The target is a ribosomal protein eL8/eL30/eS12/Gadd45 domain-containing protein from Clostridia.

Target sequence: MPQPNKLTNAIGFAMKAGKLVSGDFSVEKLARSGKARLLLLDDAASANTKEKYQALSASKNVELIEISSLGNWIGKPGRMVAAVTDLNFTTMIKRANADANSAAGE

Starting minibinder sequence: SPEDERKNPEIDKAIQKLVKKVDKILKKFEDAGKSEKARKAAKKALKKLFAAFIEKWKNHPKFLEALKEYKLVKLDAVDQ

The two are predicted to dock like this:
Amino acid sequence: MPQPNKLTNAIGFAMKAGKLVSGDFSVEKLARSGKARLLLLDDAASANTKEKYQALSASKNVELIEISSLGNWIGKPGRMVAAVTDLNFTTMIKRANADANSAAGE
Amino acid sequence: SPEDERKNPEIDKAIQKLVKKVDKILKKFEDAGKSEKARKAAKKALKKLFAAFIEKWKNHPKFLEALKEYKLVKLDAVDQ
Repeated sequence: MPQPNKLTNAIGFAMKAGKLVSGDFSVEKLARSGKARLLLLDDAASANTKEKYQALSASKNVELIEISSLGNWIGKPGRMVAAVTDLNFTTMIKRANADANSAAGE
Repeated sequence: SPEDERKNPEIDKAIQKLVKKVDKILKKFEDAGKSEKARKAAKKALKKLFAAFIEKWKNHPKFLEALKEYKLVKLDAVDQ
């Protein structure tokens, strides 16, 4: 079982708060329209899916965070991609992600 | 178990209620032109709101951690 942490709890919180949309169709639509504030991508997504959202992240200047077991943390098993639609929840998740990376490196 | 908190309907409702109240406080702050008086009032209201939620949910450690992080983000937003 993957262990929850500050980052995964923040993602789950955003989902329960109604500030996170998931699924390839919905997330692509939001990203292309400029309404996605942050993209979340499952590490296990197909190469085609990863390339698609990495390209959208670059072209729309939207940060992308890769995370293991995304669907588990949002309560929707099998979902490979999500978008955060609220700036403050984006900040919360980015801070949690930066803290995890700081613990791993300098 | 940590998964029990993720599938708790009472926590889901609490999150939705909290977010609505926070959004209302921030809107009032913005409508007041972000004056120093309004900033001080918004911070006081947020601290009071979060203290009540943290106390009510103190026995739910994952939710409590998320509440504390959400509080920090919202207080920082008022300081911006």

All structures and binding effects described here come from computation rather than experiment.

The starting design serves as the reference until a mutant improves on it. The first swap is p.Arg6Pro, in binder helix 1, where the arginine makes a backbone hydrogen bond to target Lys16 and rests against target Trp73. The swap is predicted to be deleterious, and the mutant has no reliably modelled position on the target. Proline restricts the backbone and lacks an amide hydrogen, so it may distort this part of the helix.

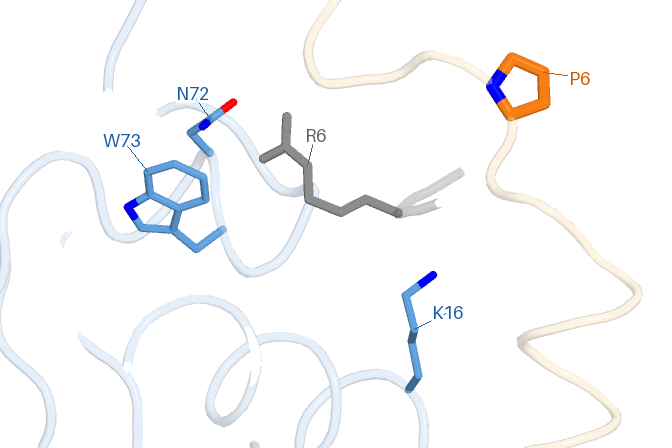
The p.Arg6Pro mutant is laid onto the reference pose near target Lys16 and Trp73, with the old side chain gray, the new one orange and target residues blue. Here and below, any dashes link polar atoms that lie close in one sampled model; some don't hold up in repeat predictions, and the text doesn't count them.

In helix 4, p.Tyr70Gln replaces a ring that lies against target Phe13, Phe89 and Met92. The predicted effect is strongly deleterious, and no dependable complex emerges. These target residues form a hydrophobic patch, which a smaller, polar glutamine probably covers poorly.

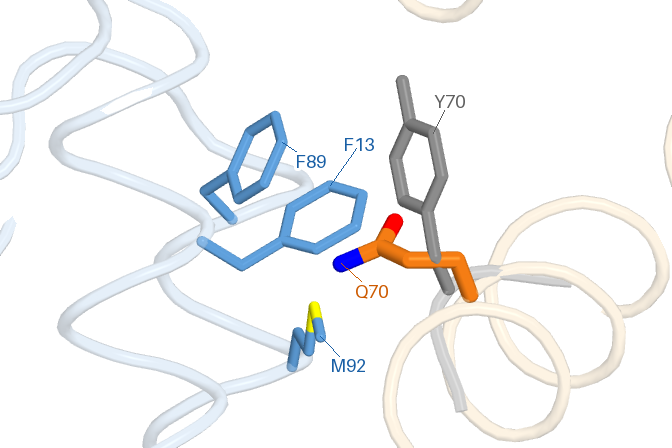
The p.Tyr70Gln mutant is overlaid on the reference pose beside target Phe13, Phe89 and Met92.

The next mutant combines p.Glu69Arg and p.Leu72Val, both in helix 4. Binder Glu69 forms a salt bridge with target Lys6, while binder Leu72 only grazes target Arg95. Together the swaps are predicted to be deleterious, leaving the binding geometry uncertain. Placing a positive arginine opposite a lysine is a plausible cause, although the valine, which favors helices less than leucine does, could also contribute.

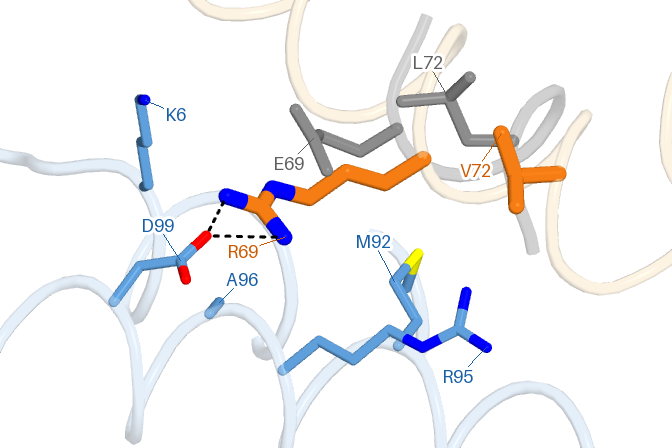
The swaps p.Glu69Arg and p.Leu72Val appear with target Lys6, Met92 and Arg95.

Another pair is p.Gln16Asp in helix 2 and p.Lys62Tyr in helix 4. Binder Gln16 brushes target Lys16, and binder Lys62 makes marginal contact with target Pro4 and Asn9. This mutant is predicted to be deleterious and cannot be placed with confidence. Such light original contacts do not explain the loss, and the effects of the two swaps cannot be separated.

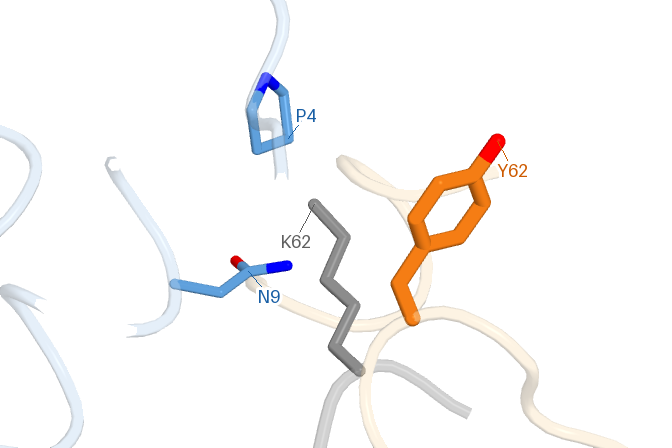
The p.Lys62Tyr swap is shown beside target Pro4 and Asn9.

With p.Tyr70Phe, the binder ring that meets target Phe13, Phe89 and Met92 loses its hydroxyl group. The change is predicted to be deleterious, and the model settles on no clear arrangement. The penalty is milder than with glutamine, suggesting that the ring supplies part of what this position needs. The hydroxyl seems to matter too, though the contacts do not show why.

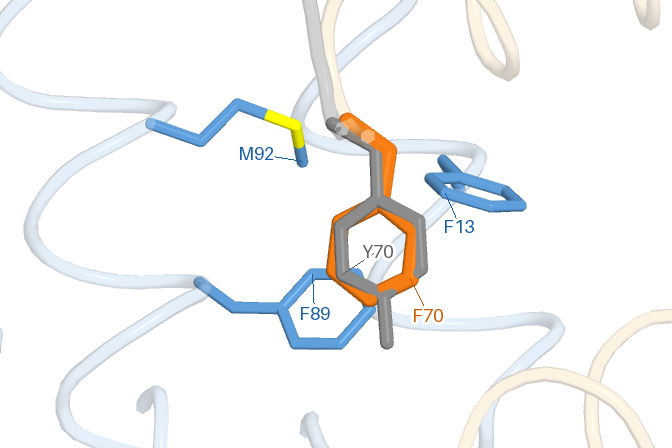
Target Phe13, Phe89 and Met92 are drawn around p.Tyr70Phe.

In helix 2, p.Asp12Glu lengthens an acidic side chain that lies against target Lys16 and forms a salt bridge with it. A deleterious effect is predicted, with no trustworthy placement of the binder. Since the charge is unchanged, the likely issue is reach: an extra methylene may carry the carboxylate past its best position.

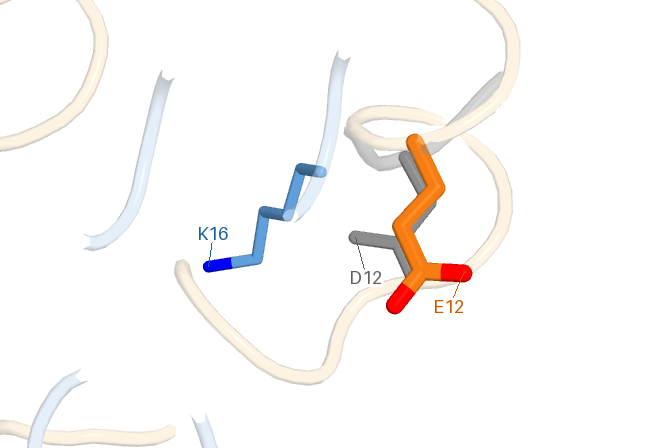
The p.Asp12Glu swap is shown with target Lys16.

The swap p.Ala66Asn alters a small helix 4 residue in contact with target Phe13. It is predicted to be strongly beneficial, and this mutant becomes the reference. Binder Asn66 keeps the contact with target Phe13, reaches target Met92 and hydrogen bonds to the backbone of target Asn9. The gain probably comes from filling more space beside the hydrophobic patch while giving the polar amide a partner, which offsets the cost of removing it from water.

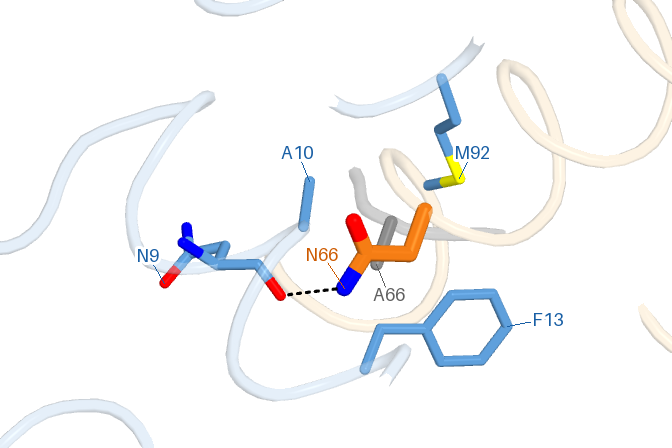
The p.Ala66Asn swap appears among target Asn9, Ala10, Phe13 and Met92.

Farther along helix 4, p.Lys74Leu exchanges a lysine that leans on target Asn88 for a hydrophobic residue. On this reference, the swap is predicted to be strongly deleterious. No convincing bound structure results. Losing a positive charge in the neighborhood of target Asp86 might matter in this background, but there are no new contacts by which to judge.

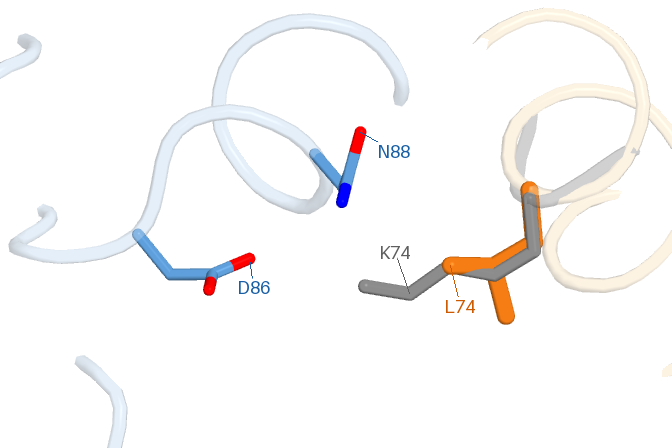
The p.Lys74Leu mutant is superimposed on the reference pose near target Asp86 and Asn88.

Back in helix 1, p.Glu5Asp shortens a side chain that scarcely reaches target Lys16. The mutant is predicted to be deleterious. Binder Asp5 makes the same faint contact, so the interface offers no explanation; the lower helix propensity of aspartate is one possibility.

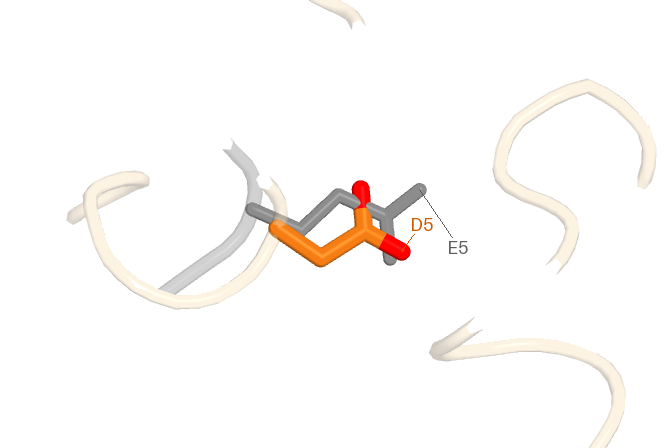
The p.Glu5Asp swap is shown with no target residue close enough to be drawn.

The swap p.Val73Ala trims a helix 4 residue seated against target Asn88, Thr91 and Met92. Its effect is predicted to be strongly deleterious. The alanine retains only a glancing contact with target Asn88, and the changes spread: binder Asn66 loses its hydrogen bond, binder Lys62 and Phe63 lose their packing against target Asn9 and Phe13 respectively, and binder Asp23 approaches the like charge of target Asp86. The branched valine seems to brace the helix so that distant contacts line up.

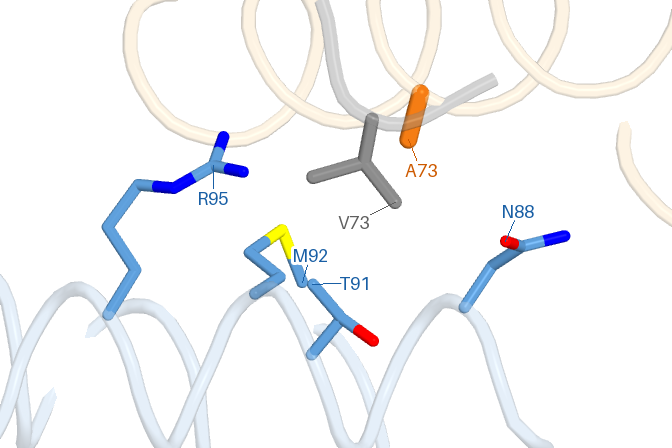
Target Asn88, Thr91, Met92 and Arg95 are drawn around p.Val73Ala.

In p.Arg6Trp, a large aromatic residue replaces the binder arginine that contacts target Trp73 and makes a backbone hydrogen bond to target Lys16. This is predicted to be strongly deleterious. The tryptophan preserves the hydrogen bond but lies against target Gly12 and Lys16 instead of Trp73. These contacts do not account for so large a loss, though the rigid indole may be awkward to accommodate.

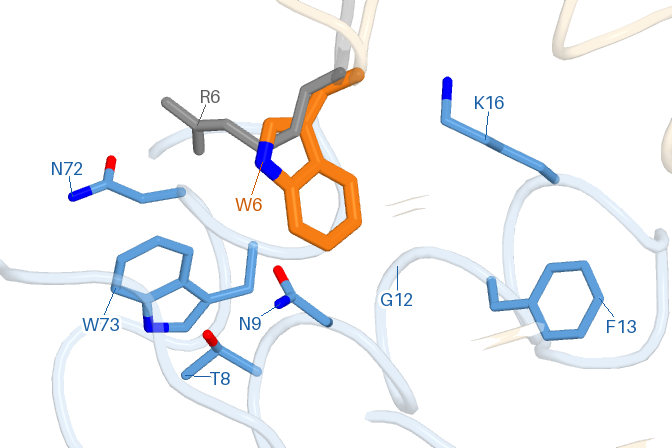
The p.Arg6Trp swap is shown near target Gly12, Lys16 and Trp73.

A double mutant joins p.Arg6Asn, at that same site by target Lys16 and Trp73, with p.Asp76Glu, where the helix 4 aspartate forms a salt bridge with target Arg95. The pair is predicted to be beneficial, and both swaps enter the reference. Binder Asn6 keeps the backbone hydrogen bond without packing against target Trp73, so that packing appears dispensable. Binder Glu76 keeps the salt bridge. A compact residue at position 6 or a longer acid at position 76 may fit better, but neither is tested alone.

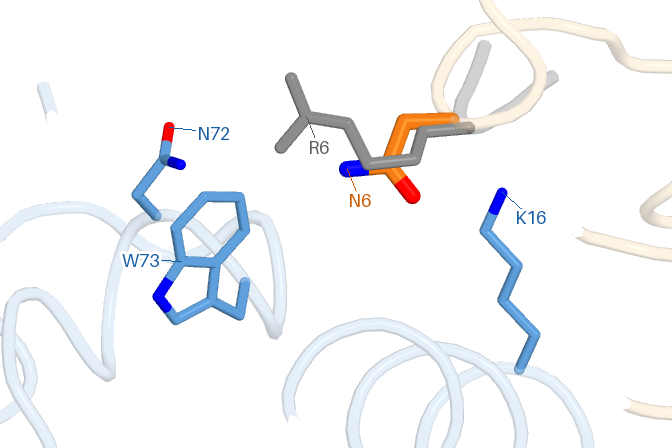
The p.Arg6Asn swap appears with target Lys16, Asn72 and Trp73.

On this updated reference, p.Lys74Leu again replaces the lysine resting on target Asn88. The prediction is strongly deleterious. The binder adopts a different pose, in which its Leu74 lies against target Phe13 and Met92. The added hydrophobic side chain may encourage a competing, poorer way of covering that patch.

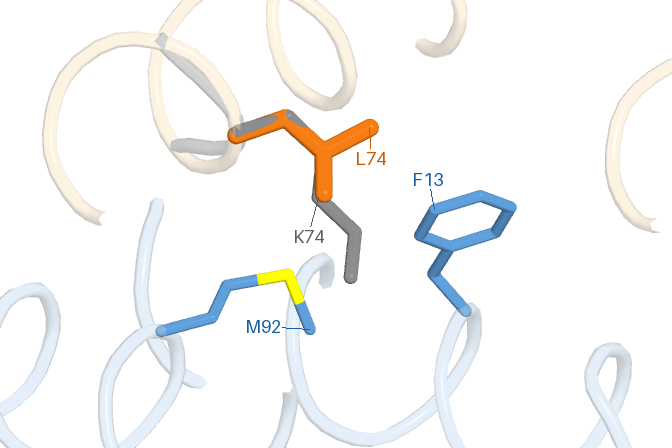
The p.Lys74Leu swap is shown by target Phe13 and Met92, with the reference binder laid onto the new pose.

The swap p.Lys62Val changes a helix 4 lysine that, in the current reference, sits against target Asn9. It is predicted to be beneficial and is carried forward. Binder Val62 touches the same residue, so no new partner explains the gain. Perhaps a short, uncharged side chain makes that contact while giving up less flexibility than lysine does.

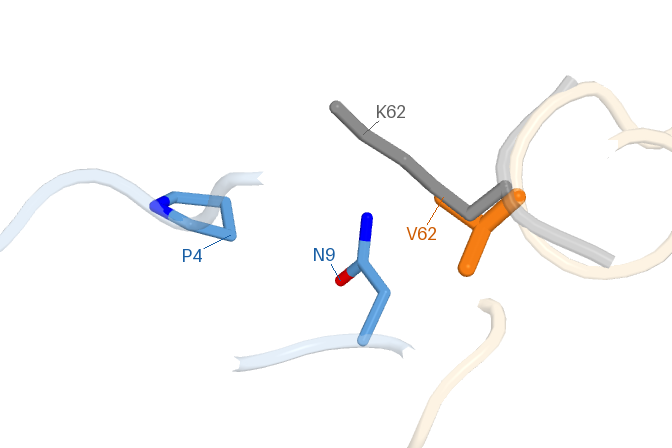
Target Pro4 and Asn9 are drawn beside p.Lys62Val.

With Val62 in the binder, p.Lys74Leu is applied to the lysine that still contacts target Asn88. Here it is predicted to be beneficial, and the mutant becomes the reference. The leucine stays against target Asn88, while binder Val19 and Tyr70 pick up packing with target Phe89 and Met92 respectively. Closer hydrophobic packing may outweigh an accompanying approach of binder Asp23 to the similarly charged target Asp86. Only position 62 distinguishes this mutant from the previous leucine mutant, suggesting that the valine helps hold the binder in a pose where leucine is useful.

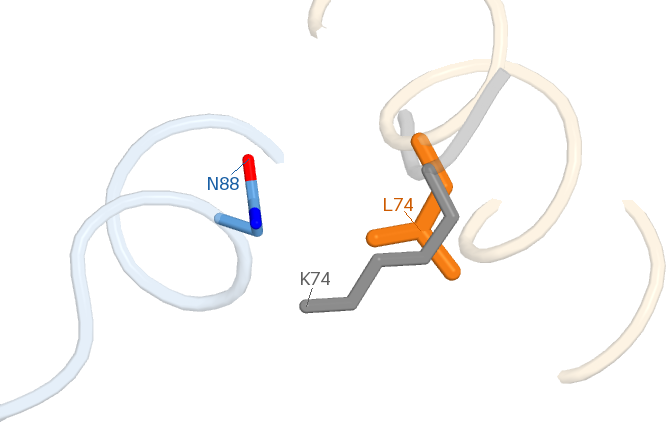
The p.Lys74Leu swap is shown against target Asn88.

In helix 4, p.Glu65Gln removes the charge from a residue that only skims target Lys6 and Asn9. The swap is predicted to be neutral, and the reference stands. Glutamine makes the same slight contacts, which suggests that the charge at this peripheral site contributes little.

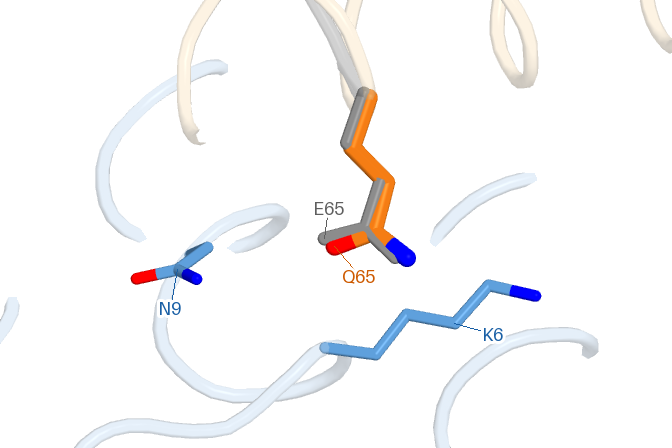
The p.Glu65Gln swap appears near target Lys6 and Asn9.

Near the binder's amino terminus, p.Pro2Val replaces a proline just within reach of target Pro4. A neutral effect is predicted, so the swap is not kept. Valine packs more fully against target Pro4, but added contact at this edge apparently brings little net benefit.

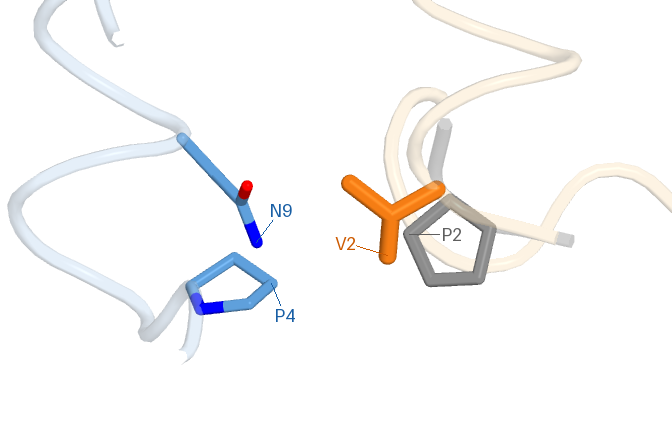
Target Pro4 and Asn9 are shown with p.Pro2Val.

The swap p.Tyr70Met puts a flexible hydrophobic chain in place of the binder ring covering target Phe13, Phe89 and Met92. It is predicted to be strongly deleterious, and the bound arrangement is unresolved. Taken with the glutamine and phenylalanine mutants, this implies that hydrophobicity alone is insufficient and that both the flat ring and the hydroxyl of tyrosine contribute.

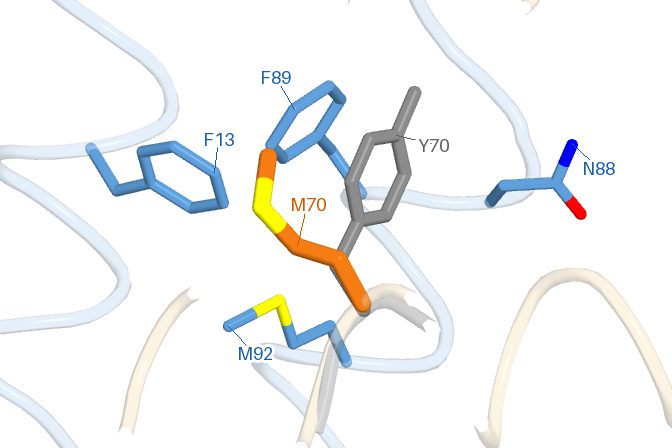
The p.Tyr70Met mutant is overlaid on the reference pose near target Phe13, Phe89 and Met92.

The best design of the series carries p.Arg6Asn, p.Lys62Val, p.Ala66Asn, p.Lys74Leu and p.Asp76Glu. Together these swaps are predicted to be strongly beneficial relative to the start, and the interface is modelled with confidence.

Final sequence: SPEDENKNPEIDKAIQKLVKKVDKILKKFEDAGKSEKARKAAKKALKKLFAAFIEKWKNHPVFLENLKEYKLVLLEAVDQ

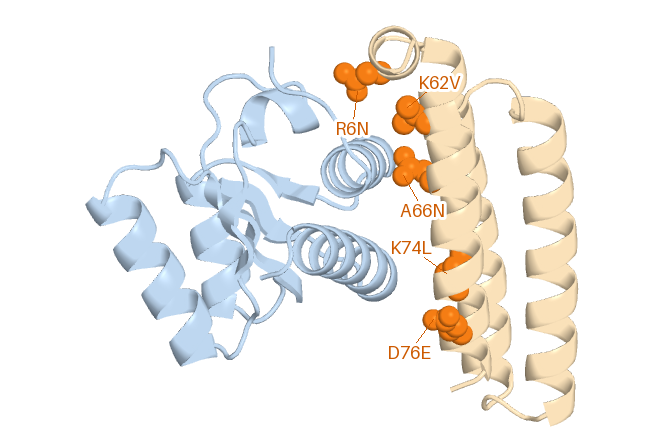
The whole final complex is shown with the target pale blue, the binder pale orange and the side chains that differ from the start as orange spheres.

The predictions favor a binder that covers the hydrophobic patch of target Phe13, Phe89 and Met92 with closely fitted side chains. Helix 4 supplies tyrosine at position 70, a branched valine at 73, phenylalanine at 63 and, at 66, an asparagine that also hydrogen bonds to the backbone of target Asn9. From helix 2, binder Ile15 and Val19 extend the nonpolar surface over target Ala17, although neither is varied here.

Around this core, the modelled interface pairs binder acids with target bases: Asp12 with Lys16, Asp23 with Lys19, Glu69 with Lys6 and Glu76 with Arg95. The shorter acid is preferred at binder position 12. Asparagine at binder position 6 is enough to keep the backbone hydrogen bond to target Lys16, valine is favored at 62, and leucine at 74 is favored only in the background containing that valine.

The predictions argue against replacing binder Tyr70, shrinking Val73, lengthening Asp12 or shortening Glu5, and against proline or tryptophan at position 6. Reversing the charge of binder Glu69 also looks unfavorable, though that evidence comes only from a double mutant.